Designing a minibinder for an NTF2 fold immunity protein

An arginine stands at one end of this binding site, its positive charge met by a cluster of binder glutamates. From there the site runs along a partly hydrophobic helix to a tyrosine beside a loop. The target is the NTF2 fold immunity protein domain-containing protein of Marinomonas primoryensis, and the binder is a helical minibinder of 75 residues. All structures and binding effects here are computed rather than measured.

Target sequence: MPKEEQHITRKMQYYLFQGIYSEYEEKTKELTTKADVCKKYLGGNKIHWNALPENVKEVLIDLTYRGDYTGSDDTRGNTRKVIVPSVYKDQQEGLKGDRSDFYRVMKNERLWKIKFGIDDNLHEKRTEKLE

Starting binder: QNHFKKKKRKEVIRKLEKLIEILEEIKEKSKSEEEKEVIEEVIDFVRYQMKLGMPLWGLKILLRYVSKFISMLRQ

Here is the predicted structure of the unmutated complex.
């Protein structure tokens, strides 16, 4: 009885965490690649989500998770206006690491530390992940 | 607009806090040490998520999944 209940509870925990993470990844994919986003920021060109490097996806998901992946209605600024085109450029031109346009955007301290008020540790973690 | 979202956000946070209270009760009454550990891990996760400054849509996702988890525990 207790062992059978333990397996069910761990399985339920797994699906809870996987479900939530999948929702955040799907939301991030929508915010990056949905047709209205592509029309608004890329003139109708498309980003291919599954072809993005894993570190890029992880940073985009972190931005979504923390509420820093914003649209035109955010008073702190529209970060997708600069992020989505940078990710597209990197995908088209094969730019990676500290040579990527996305890295340049994420290094921008005025945007992140001043307008968005993120601390030095979070800023460093996000930029280091893209290296 | 942002005022209404902040008010609604606080309301969802209060609901999440109530779900944590329910999880604490289920944990306290559980006879399984592993079930207690799992529930404590879920409580810690929910509290962590609530502190991240998560937008309203993310808190609603959290609320939905934690509610489902509790519902399944009670089955």
């Amino acid at each position: 009885m207790p062992k059978e209940e333990q397996h069910i509870t761990r399985k339920m925990q797994y699906y809870l965490f996987q479900g939530i993470y999948s929702e955040y990844e799907e939301k991030t994919k929508e915010l990056t690649t949905k047709a209205d986003v592509c029309k608004k920021y890329l003139g109708g060109n498309k980003i291919h989500w599954n072809a993005l490097p894993e570190n890029v996806k992880e940073v985009l998901i972190d931005l979504t998770y923390r509420g820093d992946y914003t649209g035109s209605d955010d008073t702190r600024g529209n970060t997708r206006k600069v992020i989505v085109p940078s990710v597209y450029k990197d995908q088209q031109e094969g730019l990676k690491g500290d040579r990527s346009d996305f890295y340049r955007v994420m290094k921008n301290e005025r945007l992140w530390k001043i307008k968005f008020g993120i601390d030095d540790n979070l800023h460093e973690k996000r930029t280091e992940k893209l290296e | 607009q942002n005022h209404f979202k902040k008010k609604k956000r606080k309301e969802v946070i209060r609901k999440l806090e109530k779900l944590i209270e329910i999880l604490e009760e289920i944990k306290e009454k559980s006879k399984s040490e592993e079930e207690k550990e799992v529930i404590e891990e879920v409580i810690d996760f929910v509290r962590y998520q609530m502190k991240l400054g998560m937008p309203l849509w993310g808190l609603k996702i959290l609320l939905r999944y934690v509610s489902k988890f509790i519902s399944m525990l009670r089955q």

The binder faces the target with its second and third helices and the loop joining them. Each step makes substitutions in the baseline, the best design so far. Both chains begin with a tyrosine at position 65, so watch which one is meant.

1. Isoleucine goes in place of Glu34, which touches target Gln6 and forms a salt bridge with Arg10, and serine in place of Glu35, which rests on target Thr9. Predicted binding is essentially unchanged, and the baseline stays. Ile34 keeps only the Gln6 contact and Ser35 grazes Thr9. This salt bridge appears dispensable, perhaps because binder Glu37 and Glu41 also pair with the arginine.

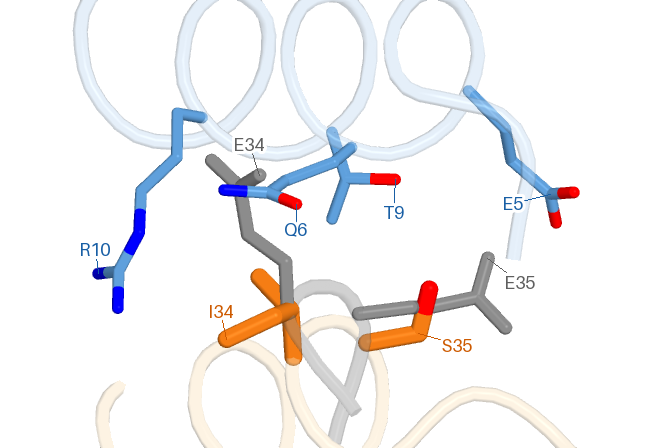
Isoleucine in place of Glu34 and serine in place of Glu35, near target Gln6, Thr9 and Arg10, with old side chains gray, new ones orange and target residues blue. Throughout, dashed lines are the polar contacts of just the one model drawn; only those that persist from model to model count as bonds in the text.

2. Next come glutamate in place of Gln49 and glutamine in place of Leu52. Both originals lie against target Tyr65, and Gln49 hydrogen-bonds to it. The calculation disfavors the pair. Those contacts survive, though Glu34 loosens against target Arg10. The contacts explain little, but burying more polar groups beside the ring may be costly.

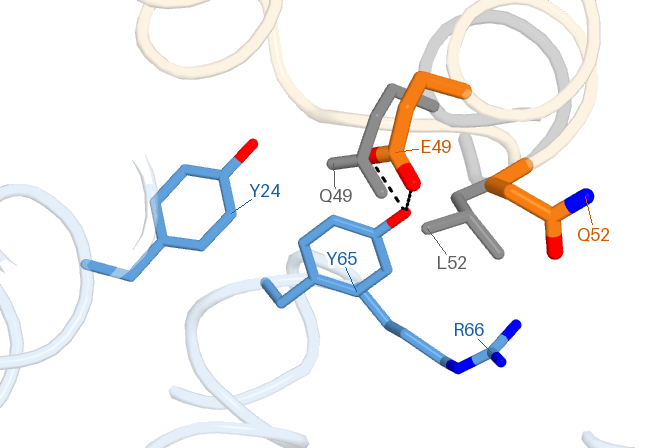
Glutamate in place of Gln49 and glutamine in place of Leu52, near target Tyr24, Tyr65 and Arg66.

3. This step puts aspartate in place of Glu34, histidine in place of Val38 and isoleucine in place of Gln49. On the target, Glu34 meets Gln6 and Arg10, Val38 nestles among Thr9, Arg10 and Gln13, and Gln49 bonds to Tyr65. Predicted binding is reduced. Asp34 and His38 hydrogen-bond to Gln6 and Gln13 respectively, but the Tyr65 bond and every salt bridge to Arg10 disappear, probably a poor trade.

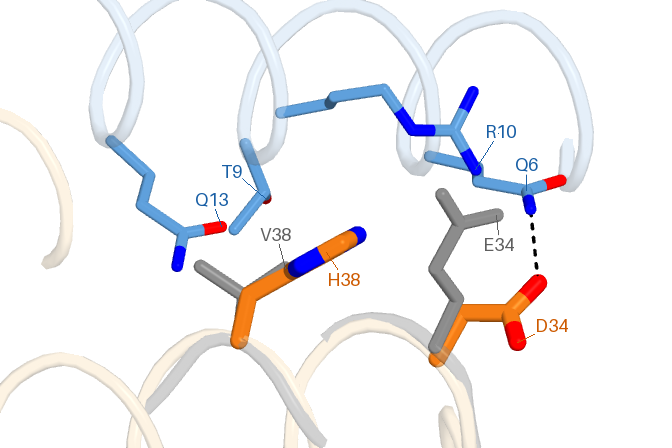
Histidine in place of Val38 and aspartate in place of Glu34, near target Gln6, Arg10 and Gln13.

4. The third helix receives phenylalanine in place of Trp57, tyrosine in place of Phe69 and tryptophan in place of Met72. Trp57 covers target Tyr24, Lys27 and Thr64, while the others share target Met12, with Phe69 also reaching Leu16. The variant underperforms in silico. Phe57 keeps the same partners, Tyr69 exchanges Leu16 for target Gln13, and Trp72 adds target Ile8 and Thr9. Glu34 and Glu37 lose their bridges to target Arg10, so the added bulk may disturb the neighboring helix.

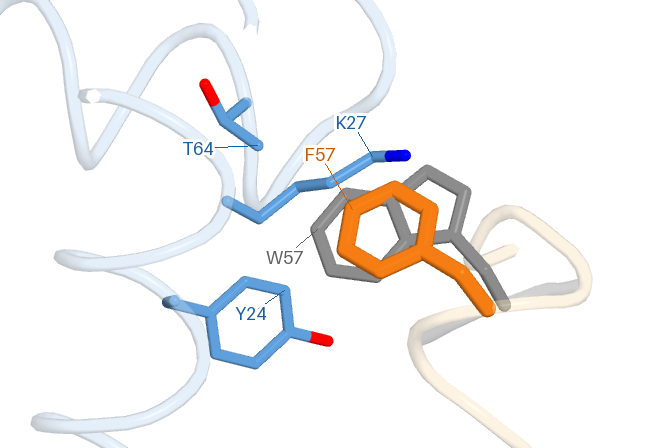
Phenylalanine in place of Trp57, near target Tyr24, Lys27 and Thr64.

5. Leucine goes in place of Met54, which contacts target Tyr24 and Tyr65, and histidine in place of binder Tyr65, which spans target Leu16, Gly19, Ile20 and Glu23. The calculation is about neutral, leaving the baseline as it is. Leu54 only brushes the tyrosines, while His65 gives up Leu16 but preserves a hydrogen bond to Glu23. The lost packing seems to matter little here.

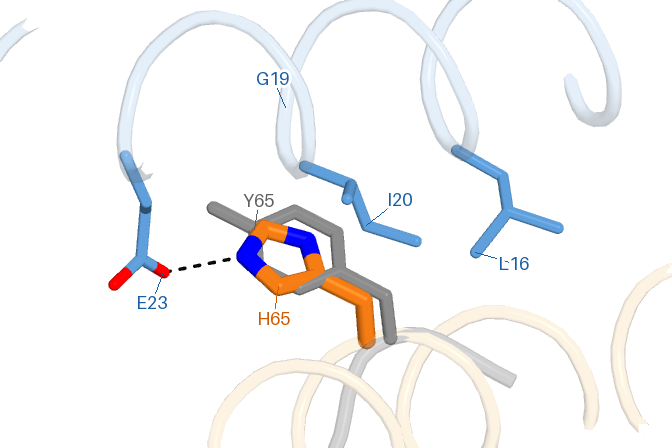
Histidine in place of binder Tyr65, near target Leu16, Gly19, Ile20 and Glu23.

6. Now consider tryptophan in place of Glu34, serine in place of Val42 and methionine in place of Arg64. Glu34 and Arg64 form salt bridges with target Arg10 and Glu23 respectively, and Val42 touches target Leu16. The predicted loss is large. No reliable binding arrangement emerges, so new contacts cannot be read. Removing charge pairs and a hydrophobic contact together may be too much.

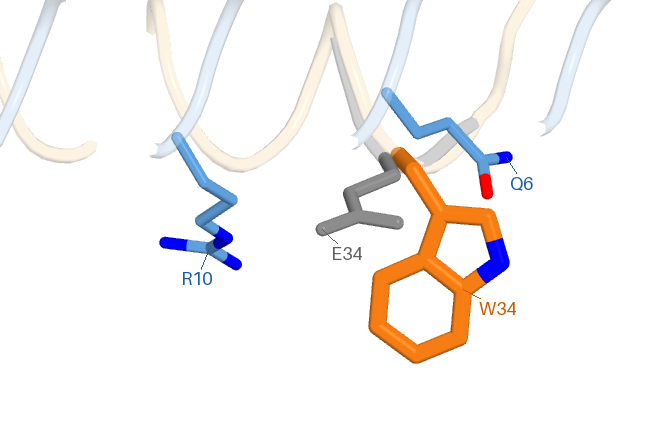
Tryptophan in place of Glu34, overlaid on the earlier design's pose, near target Gln6 and Arg10.

7. The substitutions are histidine in place of Asn2, tryptophan in place of Glu34 and threonine in place of Glu35. Asn2 has no stable partner, while the glutamates cover target Gln6, Thr9 and Arg10. The calculation strongly disfavors this design. His2 stays free, Trp34 touches only Gln6, and Thr35 skims target Glu5 and Thr9. Step 1 loses the same bridge harmlessly, so tryptophan's bulk is a suspect, though it is not tested alone.

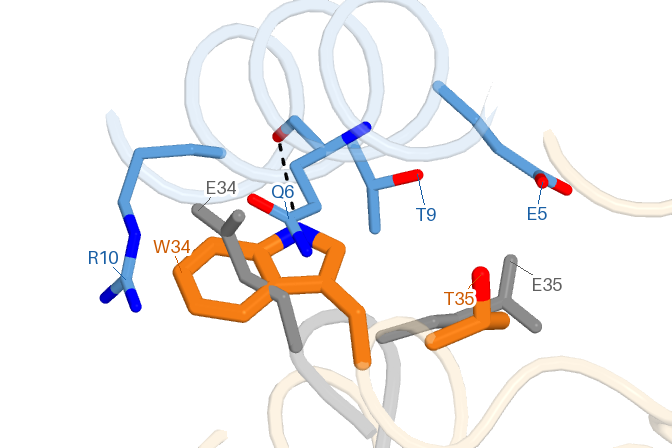
Tryptophan in place of Glu34 and threonine in place of Glu35, near target Glu5, Gln6, Thr9 and Arg10.

8. Alanine goes in place of Leu52 and phenylalanine in place of Met54. Both originals touch target Tyr65, and Met54 also reaches Tyr24. The pair is predicted to impair binding. Phe54 lies along target Tyr65, Arg66 and Gly67, and Ala52 hardly reaches Arg66. Although binder Phe45 also gains contact with Tyr65, the rings apparently cannot replace the more adaptable aliphatic packing.

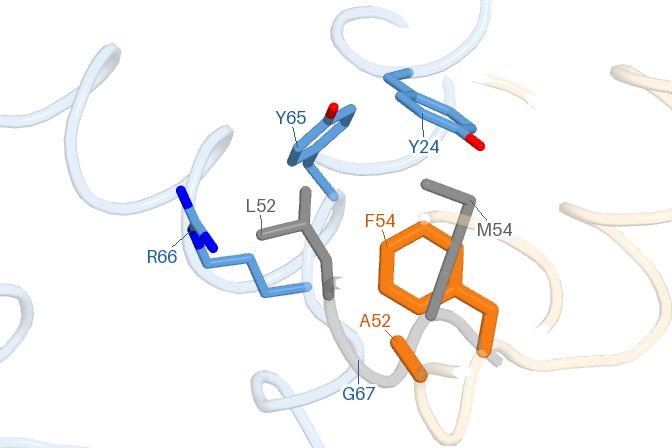
Phenylalanine in place of Met54 and alanine in place of Leu52, near target Tyr24, Tyr65, Arg66 and Gly67.

9. This step puts asparagine in place of Gln1, serine in place of Pro55 and histidine in place of binder Tyr65. Gln1 has no lasting contact, Pro55 rests on target Gly67, and the tyrosine spans target Leu16 to Glu23. Predicted binding is improved, and all three enter the baseline. Asn1 remains free and His65 behaves as in step 5. Ser55 hydrogen-bonds to the backbone of target Tyr65, and Leu52 gains a backbone hydrogen bond with target Arg66. Serine is a plausible source of the gain, since it has the backbone NH that proline lacks, but its effect is not isolated.

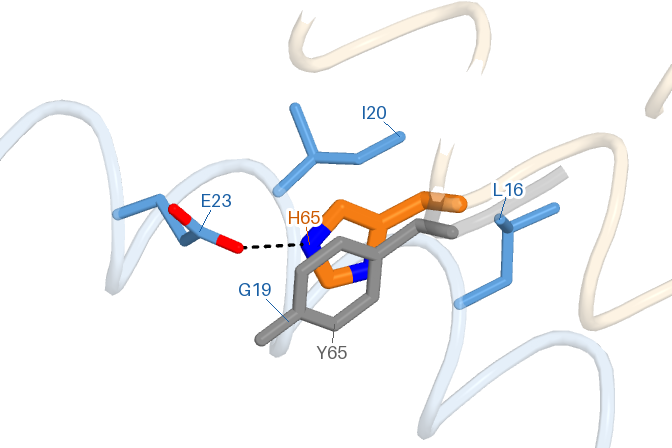
Histidine in place of binder Tyr65, beside target Leu16, Gly19, Ile20 and Glu23.

10. Leucine goes in place of Met54, which touches target Tyr24 and Tyr65, and valine in place of Ile61, which touches target Glu23 and Tyr24. The design outperforms the baseline in silico and replaces it. Leu54 retains Tyr65 alone, Val61 adds target Ile20, and His65 loses its packing against Glu23. The smaller valine may let the helices settle together, though either substitution could contribute.

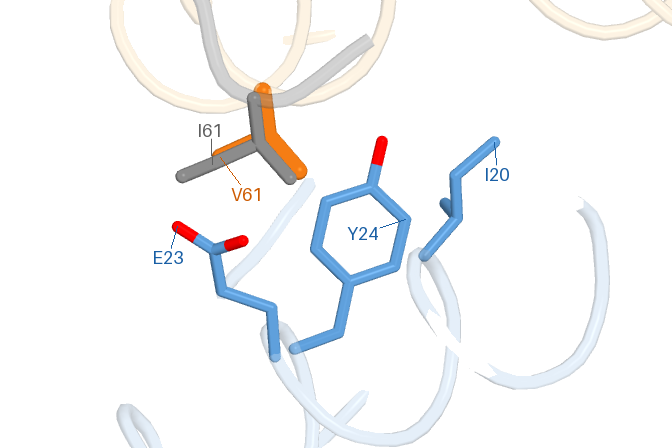
Valine in place of Ile61, near target Ile20, Glu23 and Tyr24.

11. Tyrosine goes in place of both Ser32, which grazes target Met1, and Gly58, whose backbone hydrogen-bonds to target Tyr24. Predicted binding is sharply reduced. Tyr32 bonds to target Glu5 and Tyr58 presses on target Tyr24, Thr64 and Tyr65, but Leu52 and Ser55 each lose a hydrogen bond. A ring where glycine leaves room probably pries the loop away.

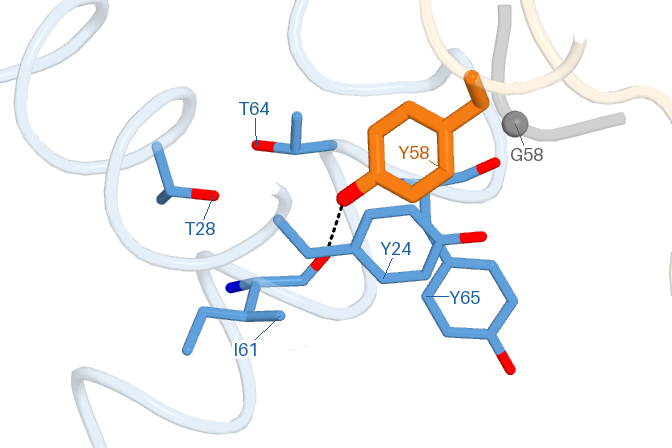
Tyrosine in place of Gly58, near target Tyr24, Thr64 and Tyr65.

12. Next are lysine in place of Glu34, valine in place of Leu52 and alanine in place of Val66. The originals respectively pair with target Arg10, bond to Arg66 and brush Leu16. The result is a predicted loss. Val52 keeps the backbone bond and adds target Tyr65, and Ala66 still brushes Leu16. Lys34 touches only target Gln6, and its charge may be repelled by Arg10.

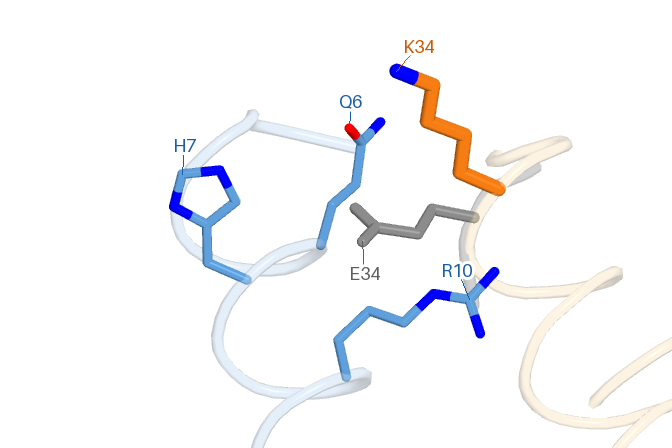
Lysine in place of Glu34, near target Gln6, His7 and Arg10.

13. Valine goes in place of Leu54, which leans on target Tyr65, and tyrosine in place of Arg64, the partner of target Glu23. This combination is disfavored by the calculation. Val54 still meets Tyr65, whereas Tyr64 finds no lasting contact, making the missing salt bridge the likelier cause.

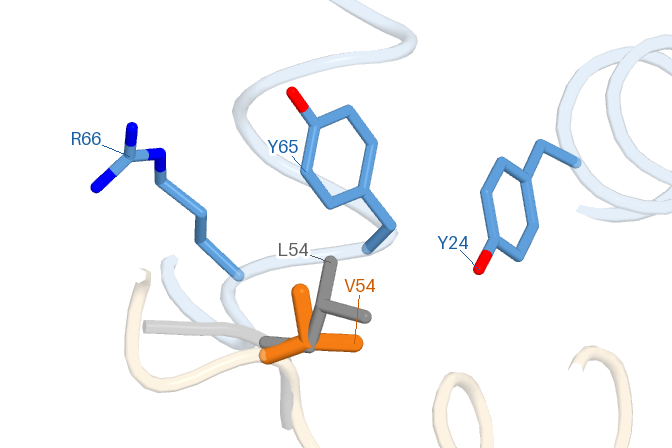
Valine in place of Leu54, near target Tyr24, Tyr65 and Arg66.

14. This step puts asparagine in place of Ser32, isoleucine in place of Val38 and aspartate in place of Leu54. On the target, Ser32 grazes Met1, Val38 meets Thr9, Arg10 and Gln13, and Leu54 meets Tyr65. A large predicted loss follows. Asn32 is free, Ile38 keeps the same partners, and Asp54 merely skims target Arg66. Ser55 loses its backbone-to-backbone bond and Glu37 its salt bridge. A carboxylate is costly to bury and may unseat the loop.

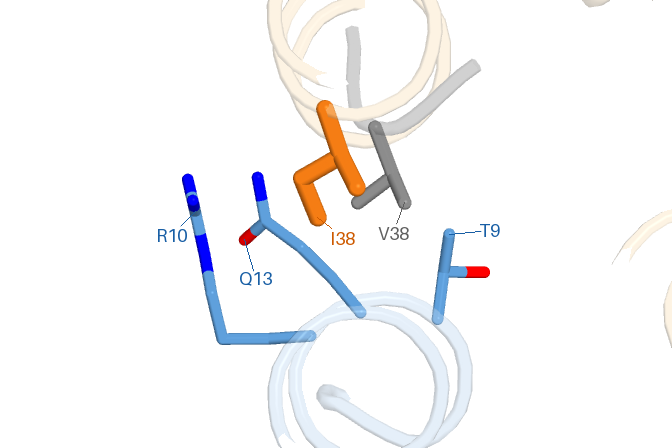
Isoleucine in place of Val38, near target Thr9, Arg10 and Gln13.

15. Alanine goes in place of Ser32, near target Met1, and glutamate in place of Phe45, which sits on target Phe17 and Ile20. The variant underperforms badly in silico. Neither new residue holds a contact, the binder shifts, and backbone bonds from Leu52 and Ser55 vanish. The phenylalanine probably anchors the binder on a hydrophobic patch that a charge cannot suit.

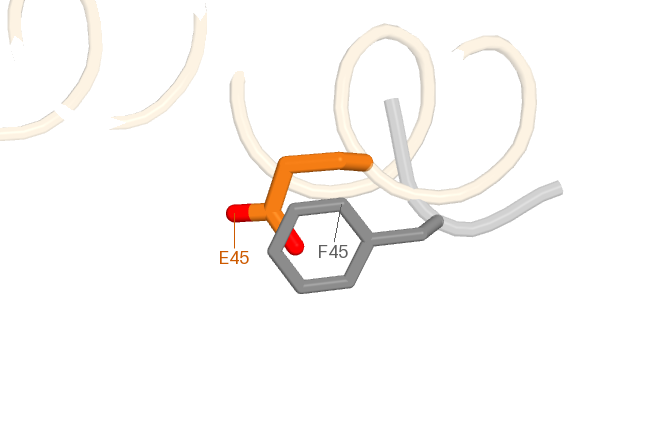
Glutamate in place of Phe45, with the old binder overlaid on the new pose and no target residue near enough to draw.

16. Consider methionine in place of Leu52, proline in place of Ser55 and aspartate in place of Trp57. Leu52 and Ser55 bond to target Arg66 and Tyr65 respectively, and Trp57 covers target Glu23, Tyr24 and Lys27. Predicted binding is reduced. Met52 rests on Tyr65, Pro55 rests on Arg66, and Asp57 has no stable partner. Gln49 regains its bond to Tyr65, but losing the tryptophan's surface and the hydrogen bonds at positions 52, 55 and 58 likely outweighs that.

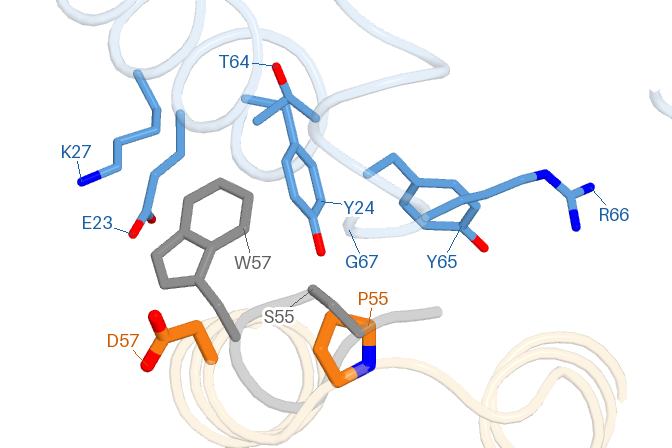
Proline in place of Ser55 and aspartate in place of Trp57, near target Tyr24, Lys27, Tyr65 and Arg66.

17. Methionine goes in place of Leu52, bonded to target Arg66, and threonine in place of Ser55, bonded to the backbone of target Tyr65. The pair is predicted to impair binding. Met52 lies on Tyr65, Thr55 just reaches target Gly67, and the hydrogen bonds at 52, 55 and 58 are again lost. Threonine's branch may not fit, although methionine, shared with step 16, could also be responsible.

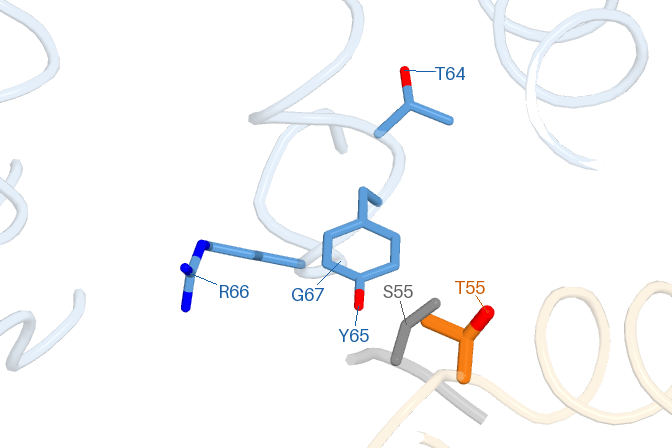
Threonine in place of Ser55, near target Thr64, Tyr65, Arg66 and Gly67.

The best design is the baseline from step 10, with predicted binding greatly improved over the start and a confidently modelled interface. Its new residues are Asn1, Leu54, Ser55, Val61 and His65.

Final binder: NNHFKKKKRKEVIRKLEKLIEILEEIKEKSKSEEEKEVIEEVIDFVRYQMKLGLSLWGLKVLLRHVSKFISMLRQ

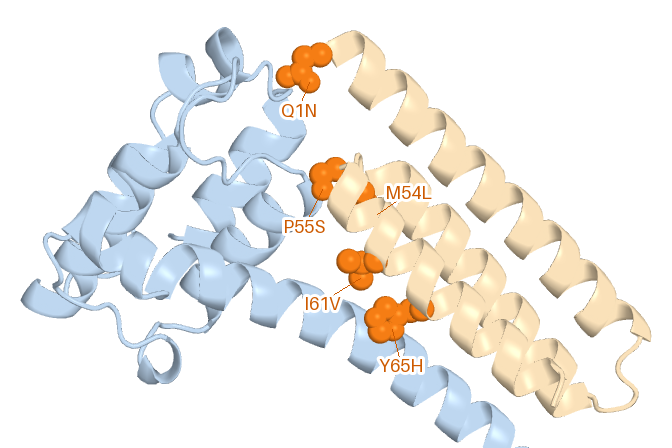
The final complex, with the target pale blue, the binder pale orange and side chains that differ from the start as orange spheres.

The predictions favor a hydrophobic center flanked by complementary charges. Binder Phe45 covers target Phe17 and Ile20, while binder Val42, Phe69, Met72 and Leu73 cover target Met12 and Leu16. Compact valines suit binder positions 38 and 61, and Trp57 spreads over target Tyr24 and Lys27. Binder glutamates 34, 37 and 41 surround target Arg10, although the first appears replaceable by isoleucine. Binder Arg64 and His65 offer target Glu23 a positive charge and a hydrogen bond.

Around target Tyr65, the predictions favor a close-fitting binder loop held by backbone hydrogen bonds, with leucines at 52 and 54, serine at 55 and glycine at 58. Because substitutions come in groups, judgments about single residues remain inferences. With that limit, the calculations argue against acids at binder positions 45, 54 and 57, tryptophan or lysine at 34, a large ring at 58, and giving up the arginine at 64.